# Designing an antibody against very-short-patch-repair endonuclease

The target is very-short-patch-repair endonuclease from Armatimonas, possibly a single domain of it: MRDVARRLRHEATDAERVLWELLRGRRCFGYRFLRQRALGVYVVDFYCPALHLAVEVDGGVHEQEGVWQRDAHREAWLLERGVTVVHLTNEEVFAGESEALYRQLLLAVGKYV

The starting Fv has a heavy chain (HC) and a light chain (LC), each numbered sequentially: VH: QVQLQESGAELVRPGASVKLSCKASGYNFTYGNMNWVKQRPGQGLEWIGNIRPYNDKTNYNQKFKDKATLTVDKSSNTAYIQLSSPTSEDSAVYYCTRTHLDNRYWGQGTTLTVSA VL: DIQLTQSPALMSASPGEKVTMTCSASSSVFSMYWYQQKPRSSPKPWIYLTSNLQSGVPARFSGSGSGTSYSLTISSMEAEDAATYYCQQKSSSPYTFGGGTKLELK

The predicted pose of the binder on its target:
Amino acid sequence: MRDVARRLRHEATDAERVLWELLRGRRCFGYRFLRQRALGVYVVDFYCPALHLAVEVDGGVHEQEGVWQRDAHREAWLLERGVTVVHLTNEEVFAGESEALYRQLLLAVGKYV
Amino acid sequence: QVQLQESGAELVRPGASVKLSCKASGYNFTYGNMNWVKQRPGQGLEWIGNIRPYNDKTNYNQKFKDKATLTVDKSSNTAYIQLSSPTSEDSAVYYCTRTHLDNRYWGQGTTLTVSA
Amino acid sequence: DIQLTQSPALMSASPGEKVTMTCSASSSVFSMYWYQQKPRSSPKPWIYLTSNLQSGVPARFSGSGSGTSYSLTISSMEAEDAATYYCQQKSSSPYTFGGGTKLELK
């Protein structure tokens, strides 16, 4: 059980690196993303100021145990301030193609290219 | 260095099932997906489908859903396409192609000939 | 299924000429992908996400377009550019290809 949790945390770290390679350098249609952005008391994995868009890679395990819900207060707080949050699974990041990931992000904020 | 090595040319009789292989190296096999593409002589390209080695999830072109079966063997980093009940219409070059992020690699192609 | 129509099917160009070929989609797509294929070779990825050149592709190539209309342009034709070019969409399964444009050296 502990070994499963450790593997999932390692995968989440790798998924964050992969996702950063997709987002850095304005690769998502020229939009600038920032890593580990503080928004109030919360820190988001990736944030695009121009889109008011946060992107998070869900590691998964601790959300099932000891966490009775996915941080609903955090999501509501961010939404009240006009921030859209997109959650990606490790599988979506590792198996994803850049177009599919970019399309998901842009659709979430009502943009098309 | 990423490499996709496809199996050698095949000559089969109509109706005899055939399985073509694509051995991958130089990357984590569970990242990305493996696509198969058909090209008949002197003709264009047809996308057959893909498979995600991460979870074996497949996505088929409906035209090929009853013809092709895509599988992977993660222990040998090999992708397979099995063609059922081949006919002369299945004579073509079959490419495996790997997509992960913006990296796109193609195998050298396997020529399948279905004898009359 | 989204059909991709490439025009022209066959064209030729002298060294130094500007070349433009088109790929028209039957319905809107998010972006377009281009491949170069020479005889007895597998297709080579050439342009991705409409306008990005794959590594090793000469800077004389460019891609553009949106919606249903996309193009590949060579600013100044060179002999090595003679090939068949295919477009592909990945917006809607099945991920269809165009019929190809064969570019010959005049």

All structures and outcomes here come from comparing computed models of the complex, and none is measured.

## The heavy-chain loops

What happens with HC Y31R + Y54R + L101M? Predicted binding is far weaker than the starting design's. Originally, HC Tyr31 and Tyr54 rest against target Phe94, Tyr54 hydrogen-bonds to target Glu11, and HC Leu101 meets target Val18 and Leu22. The variant cannot be placed reliably, and no single substitution can be blamed.

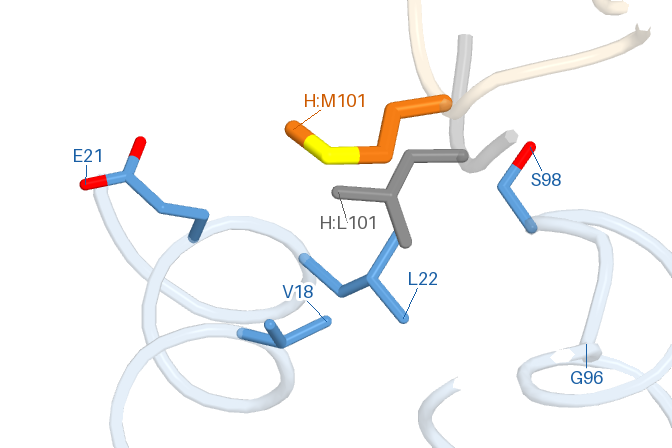
HC L101M is overlaid on the earlier pose near target Val18, Glu21 and Leu22, with the old side chain gray, the new one orange and target residues blue. These views use one predicted model apiece and draw its polar contacts as dashes; the description keeps to bonds found in a majority of the models.

How does HC R52H fare in CDR-H2? It comes out ahead in the prediction and becomes the running best. The arginine's salt bridge to target Glu91 gives way to hydrogen bonds with the backbone of Glu91 and Ala95, plus packing against Phe94. HC Tyr31 also reaches target Asp14. The compact ring may let the loops sit closer.

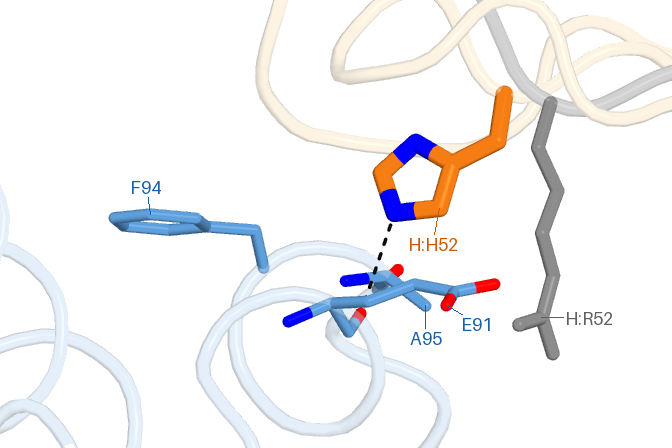
HC R52H is shown with target Glu91, Phe94 and Ala95.

What does HC L101W do in CDR-H3? It is computed to be strongly unfavorable. Leucine lies against target Glu21 and Leu22 and makes a backbone hydrogen bond with Gly96. Tryptophan keeps Leu22 and touches Ser98 but loses the rest, suggesting that its bulk displaces the loop.

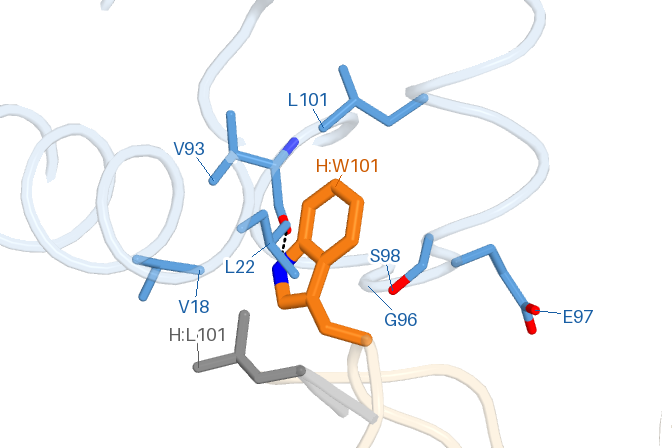
HC L101W is shown with target Val18, Leu22, Gly96 and Ser98.

What about HC Y31R + L101G together with LC S91K? This is expected to be a much weaker binder, and its placement is uncertain. It removes the tyrosine contacting target Asp14 and Phe94, the leucine beside Leu22, and the CDR-L3 serine bonded to Glu99. Any of these losses could matter.

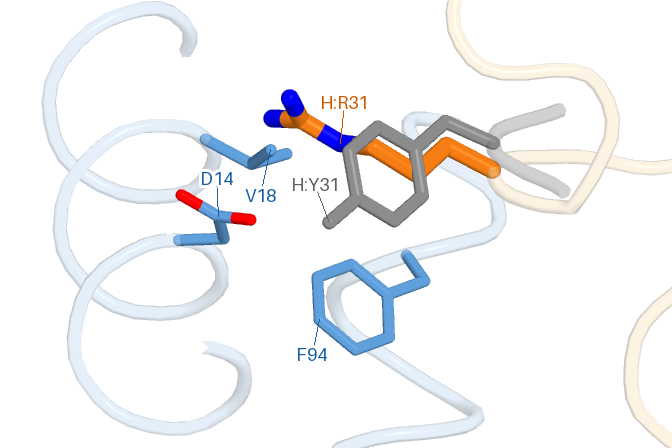
HC Y31R is overlaid on the earlier pose near target Asp14, Val18 and Phe94.

Where does HC G32P in CDR-H1 land? It comes out far behind in the prediction. Glycine makes a backbone hydrogen bond with target Phe94, whereas proline, rigid and lacking an amide hydrogen, only grazes it. HC His52 also loses its bonds to the target backbone, so the close approach seems disrupted.

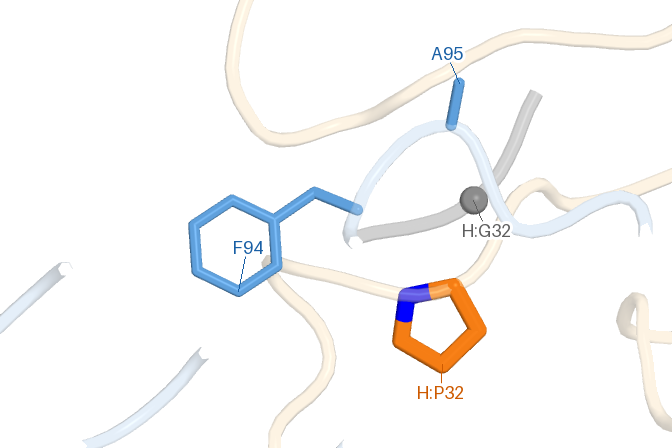
HC G32P is shown with target Phe94 and Ala95.

## The light-chain loops and CDR-H3

What follows from HC D102T with LC V29L + F30L? Predicted binding is much weaker. Beforehand, HC Asp102 hydrogen-bonds to target Ser98, LC Val29 brushes Tyr112, and LC Phe30 packs against target Phe29, Glu99, Tyr102, Arg103, Leu106 and Tyr112. With no dependable model of the new complex, the effects cannot be separated.

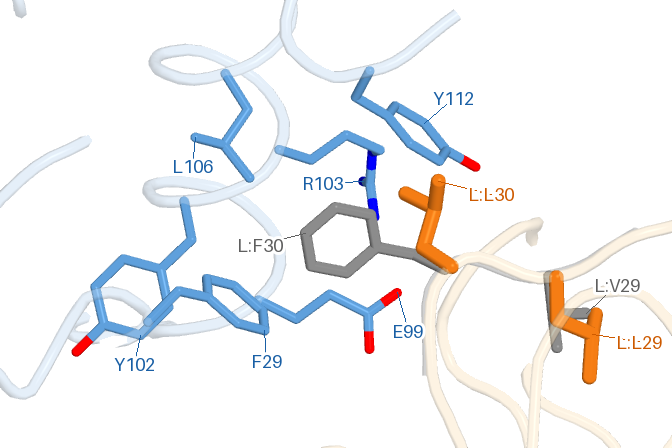
LC V29L + F30L is overlaid on the earlier pose near target Phe29, Tyr102, Leu106 and Tyr112.

And LC F30L alone? It is computed to be highly unfavorable. Leucine stays in the same patch but no longer reaches target Tyr102 or Leu106, and LC Leu49 loses Tyr102 too. This CDR-L1 site appears to need a broad ring, and the substitution could by itself explain the previous round.

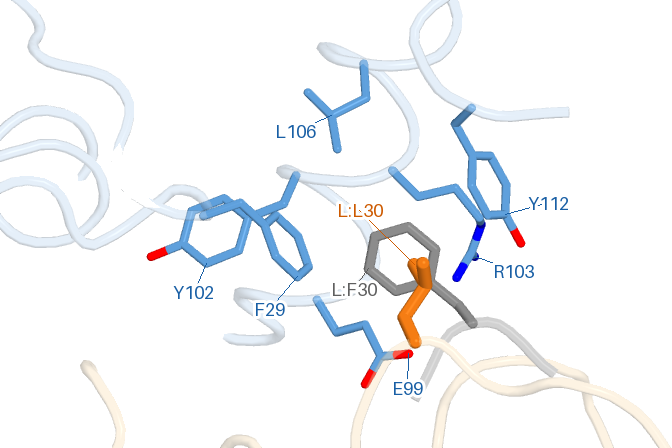
LC F30L is shown with target Phe29, Tyr102, Leu106 and Tyr112.

How does HC H100F + R104D with LC M32V compare? Predicted binding is stronger, and all three substitutions join the running best. HC His100 only skims target Val18 and Gly96, while phenylalanine packs against both and Ala95. The backbone of HC Leu101 also gains a bond to target Arg27. The other two positions make no lasting target contact before or after. Better nonpolar packing is a plausible cause, though no substitution is tested alone.

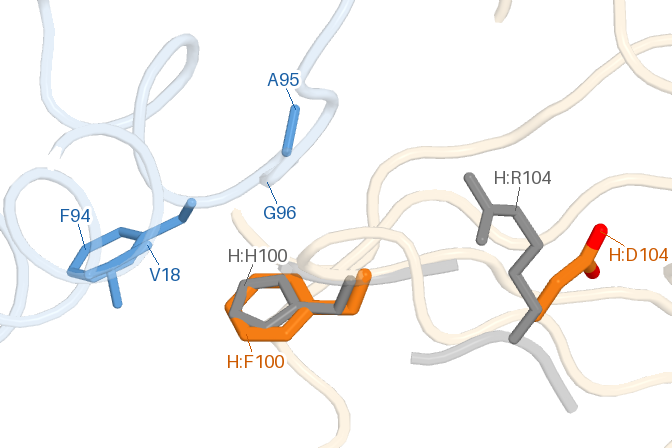
HC H100F + R104D is shown with target Val18, Ala95 and Gly96.

What is the effect of LC Y95K in CDR-L3? The prediction is about level, so the running best stands. Lysine forms a salt bridge with target Glu97 where tyrosine had no stable contact. The cost of shedding water from both charges may cancel the attraction.

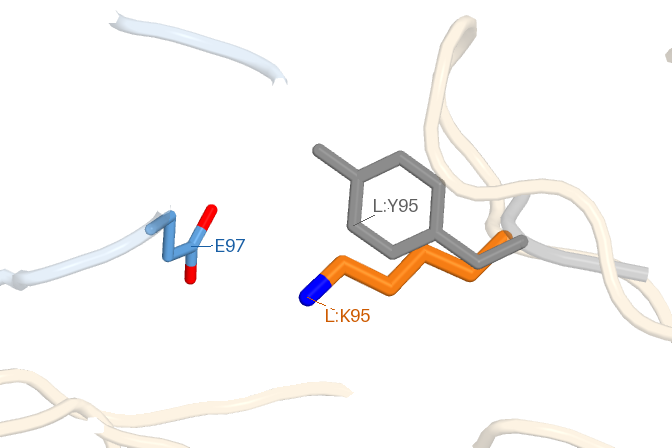
LC Y95K is shown with target Glu97.

How does HC L101Y turn out? It is expected to be a weaker binder. Tyrosine keeps target Leu22 and the Gly96 bond and touches Ser98, but gives up Glu21 and Arg27. Neighboring HC Asp102 loses its links to target Arg27 and Ser98. As with tryptophan, a large ring seems to crowd the site.

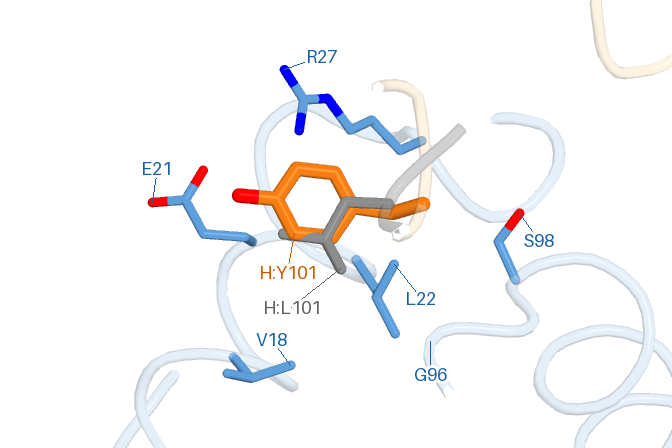
HC L101Y is shown with target Glu21, Leu22, Arg27 and Ser98.

## CDR-H2 and the surrounding loops

What comes of HC H52Y + D104E with LC K90R? Predicted binding is essentially unchanged, and the set is not kept. HC Tyr52 reproduces histidine's contacts with target Glu91, Phe94 and Ala95, so either ring appears to fit, although a few contacts elsewhere lapse. HC position 104 still has no steady partner, and LC position 90 stays at the fringe of target Glu99 and Arg103.

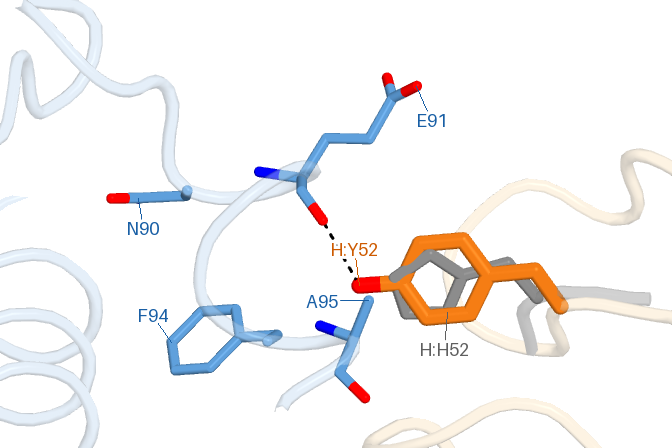
HC H52Y is shown with target Glu91, Phe94 and Ala95.

What does HC D56G bring? It is computed to be neutral and is left out. Neither residue at this CDR-H2 position holds a contact with the target, which probably explains the indifference.

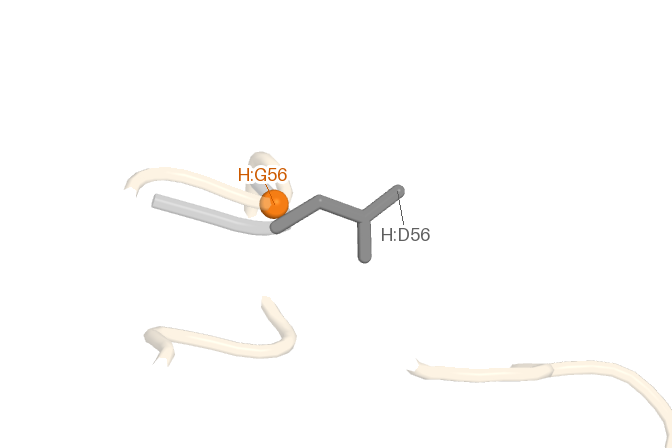
HC D56G is shown with no target residue close enough to draw.

How does HC T99I do in CDR-H3? It comes out about even in the prediction, leaving the running best in place. Threonine lightly touches target Ala95 and Gly96, and isoleucine just as lightly touches Ala95 and Glu97, so the added nonpolar surface seems to go unused.

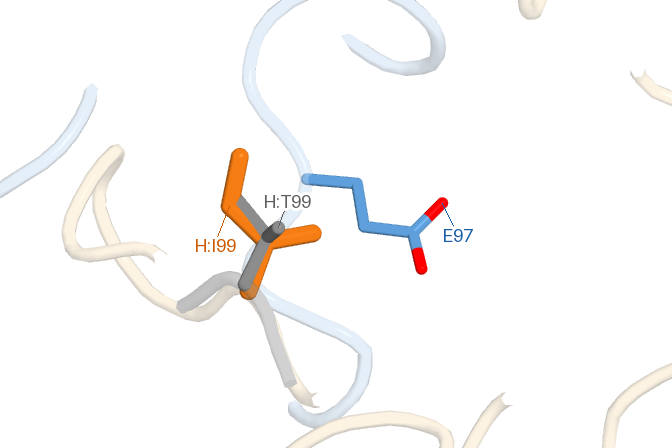
HC T99I is shown with target Glu97.

What happens with LC Y33N in CDR-L1? Predicted binding stays about the same, and the substitution is not carried forward. Tyrosine hydrogen-bonds to and packs against target Glu99, while the shorter asparagine loses touch with it. The contacts do not explain why this costs so little.

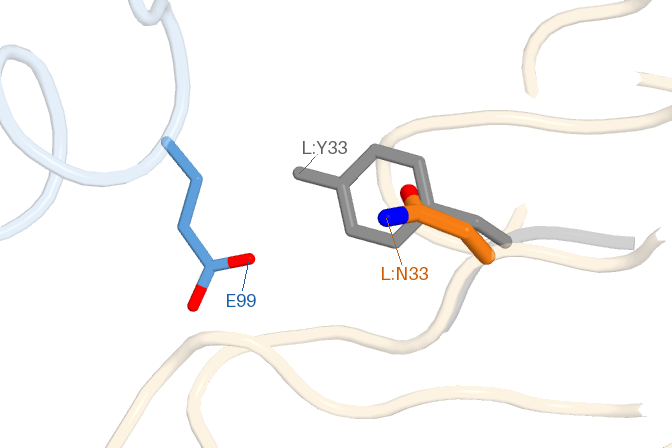
LC Y33N is shown with target Glu99.

Where does HC H52R + K57N with LC L49F stand? It comes out behind in the prediction. HC Arg52 forms salt bridges with target Glu91 and Glu97 but forfeits histidine's bonds to the backbone. At HC position 57, a salt bridge to Glu91 becomes a hydrogen bond. LC Phe49 adds target Phe29 to leucine's contacts, while LC Phe30 loses Tyr102. The earlier R52H result makes arginine a suspect, though the others may contribute.

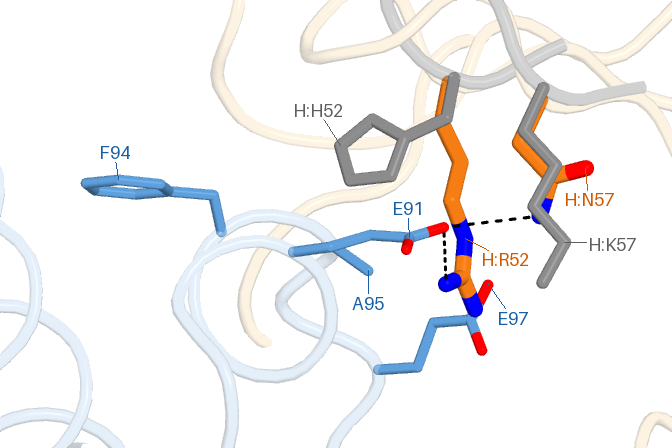
HC H52R + K57N is shown with target Glu91, Ala95 and Glu97.

## CDR-H1 and CDR-L1

What does HC G32K do? The variant is expected to be a far weaker binder. The backbone bond to target Phe94 disappears, lysine merely brushes Val18, and the antibody shifts, breaking the bonds from HC His52 to target Glu91 and Ala95. Together with proline, this suggests little room for a side chain.

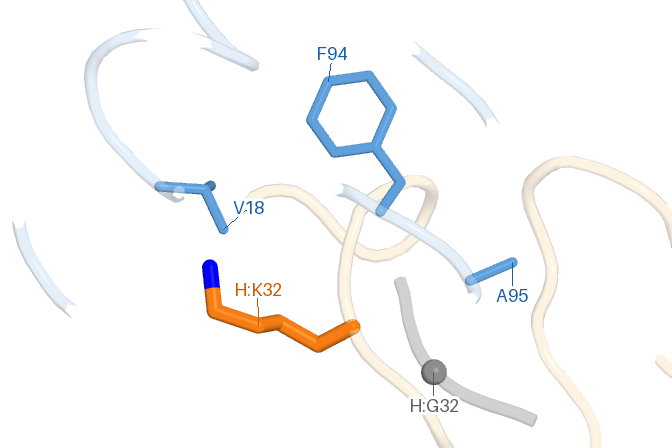
HC G32K is shown with target Val18, Phe94 and Ala95.

And HC G32Y + F100Y with LC F30E? Predicted binding is far weaker, with no trustworthy placement. The set puts a ring in the glycine's spot beside target Phe94, adds a hydroxyl near Val18, and brings a negative charge to the largely nonpolar patch around Tyr102. Each could hurt, but their shares are unknown.

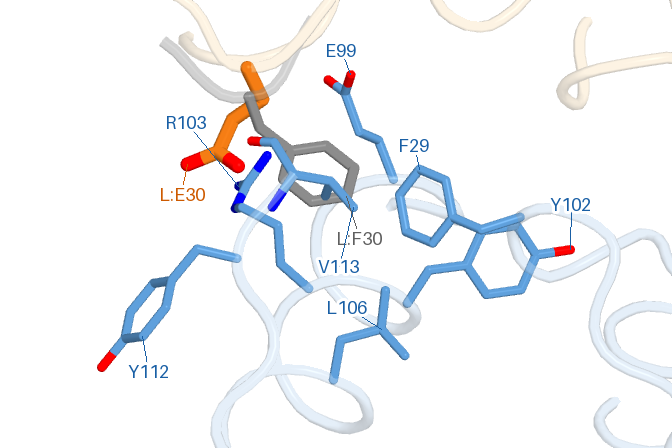
LC F30E is shown with target Phe29, Glu99, Tyr102 and Leu106.

## The whole interface

The overall best carries HC R52H + H100F + R104D and LC M32V. It is confidently modelled and is expected to be a far stronger binder than the start: VH: QVQLQESGAELVRPGASVKLSCKASGYNFTYGNMNWVKQRPGQGLEWIGNIHPYNDKTNYNQKFKDKATLTVDKSSNTAYIQLSSPTSEDSAVYYCTRTFLDNDYWGQGTTLTVSA VL: DIQLTQSPALMSASPGEKVTMTCSASSSVFSVYWYQQKPRSSPKPWIYLTSNLQSGVPARFSGSGSGTSYSLTISSMEAEDAATYYCQQKSSSPYTFGGGTKLELK

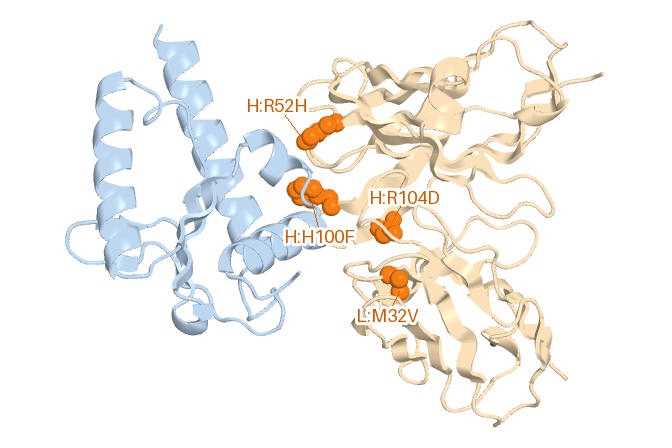
The final complex shows the target in pale blue, the binder in pale orange and the substituted side chains as orange spheres.

The predictions favor a close fit to the target backbone from Glu91 to Gly96, with glycine at HC 32, histidine (or probably tyrosine) at HC 52, and leucine at HC 101 beside target Leu22. They also favor phenylalanine at LC 30, against target Phe29, Tyr102 and Leu106, and probably at HC 100, against target Val18.

Around this core, HC Tyr31, Asn33, Tyr54, Lys57 and Asp102 meet target Asp14, Glu97, Glu11, Glu91 and Arg27 respectively, and LC Ser91 bonds to Glu99, though none is tested alone. HC 56 and 99 and LC 33 and 95 tolerate the substitutions tried.

The predictions argue against side chains at HC 32, large rings at HC 101 and a smaller residue at LC 30. Although the target site is acidic, they give little support to adding positive charge: fit appears to matter more than extra salt bridges.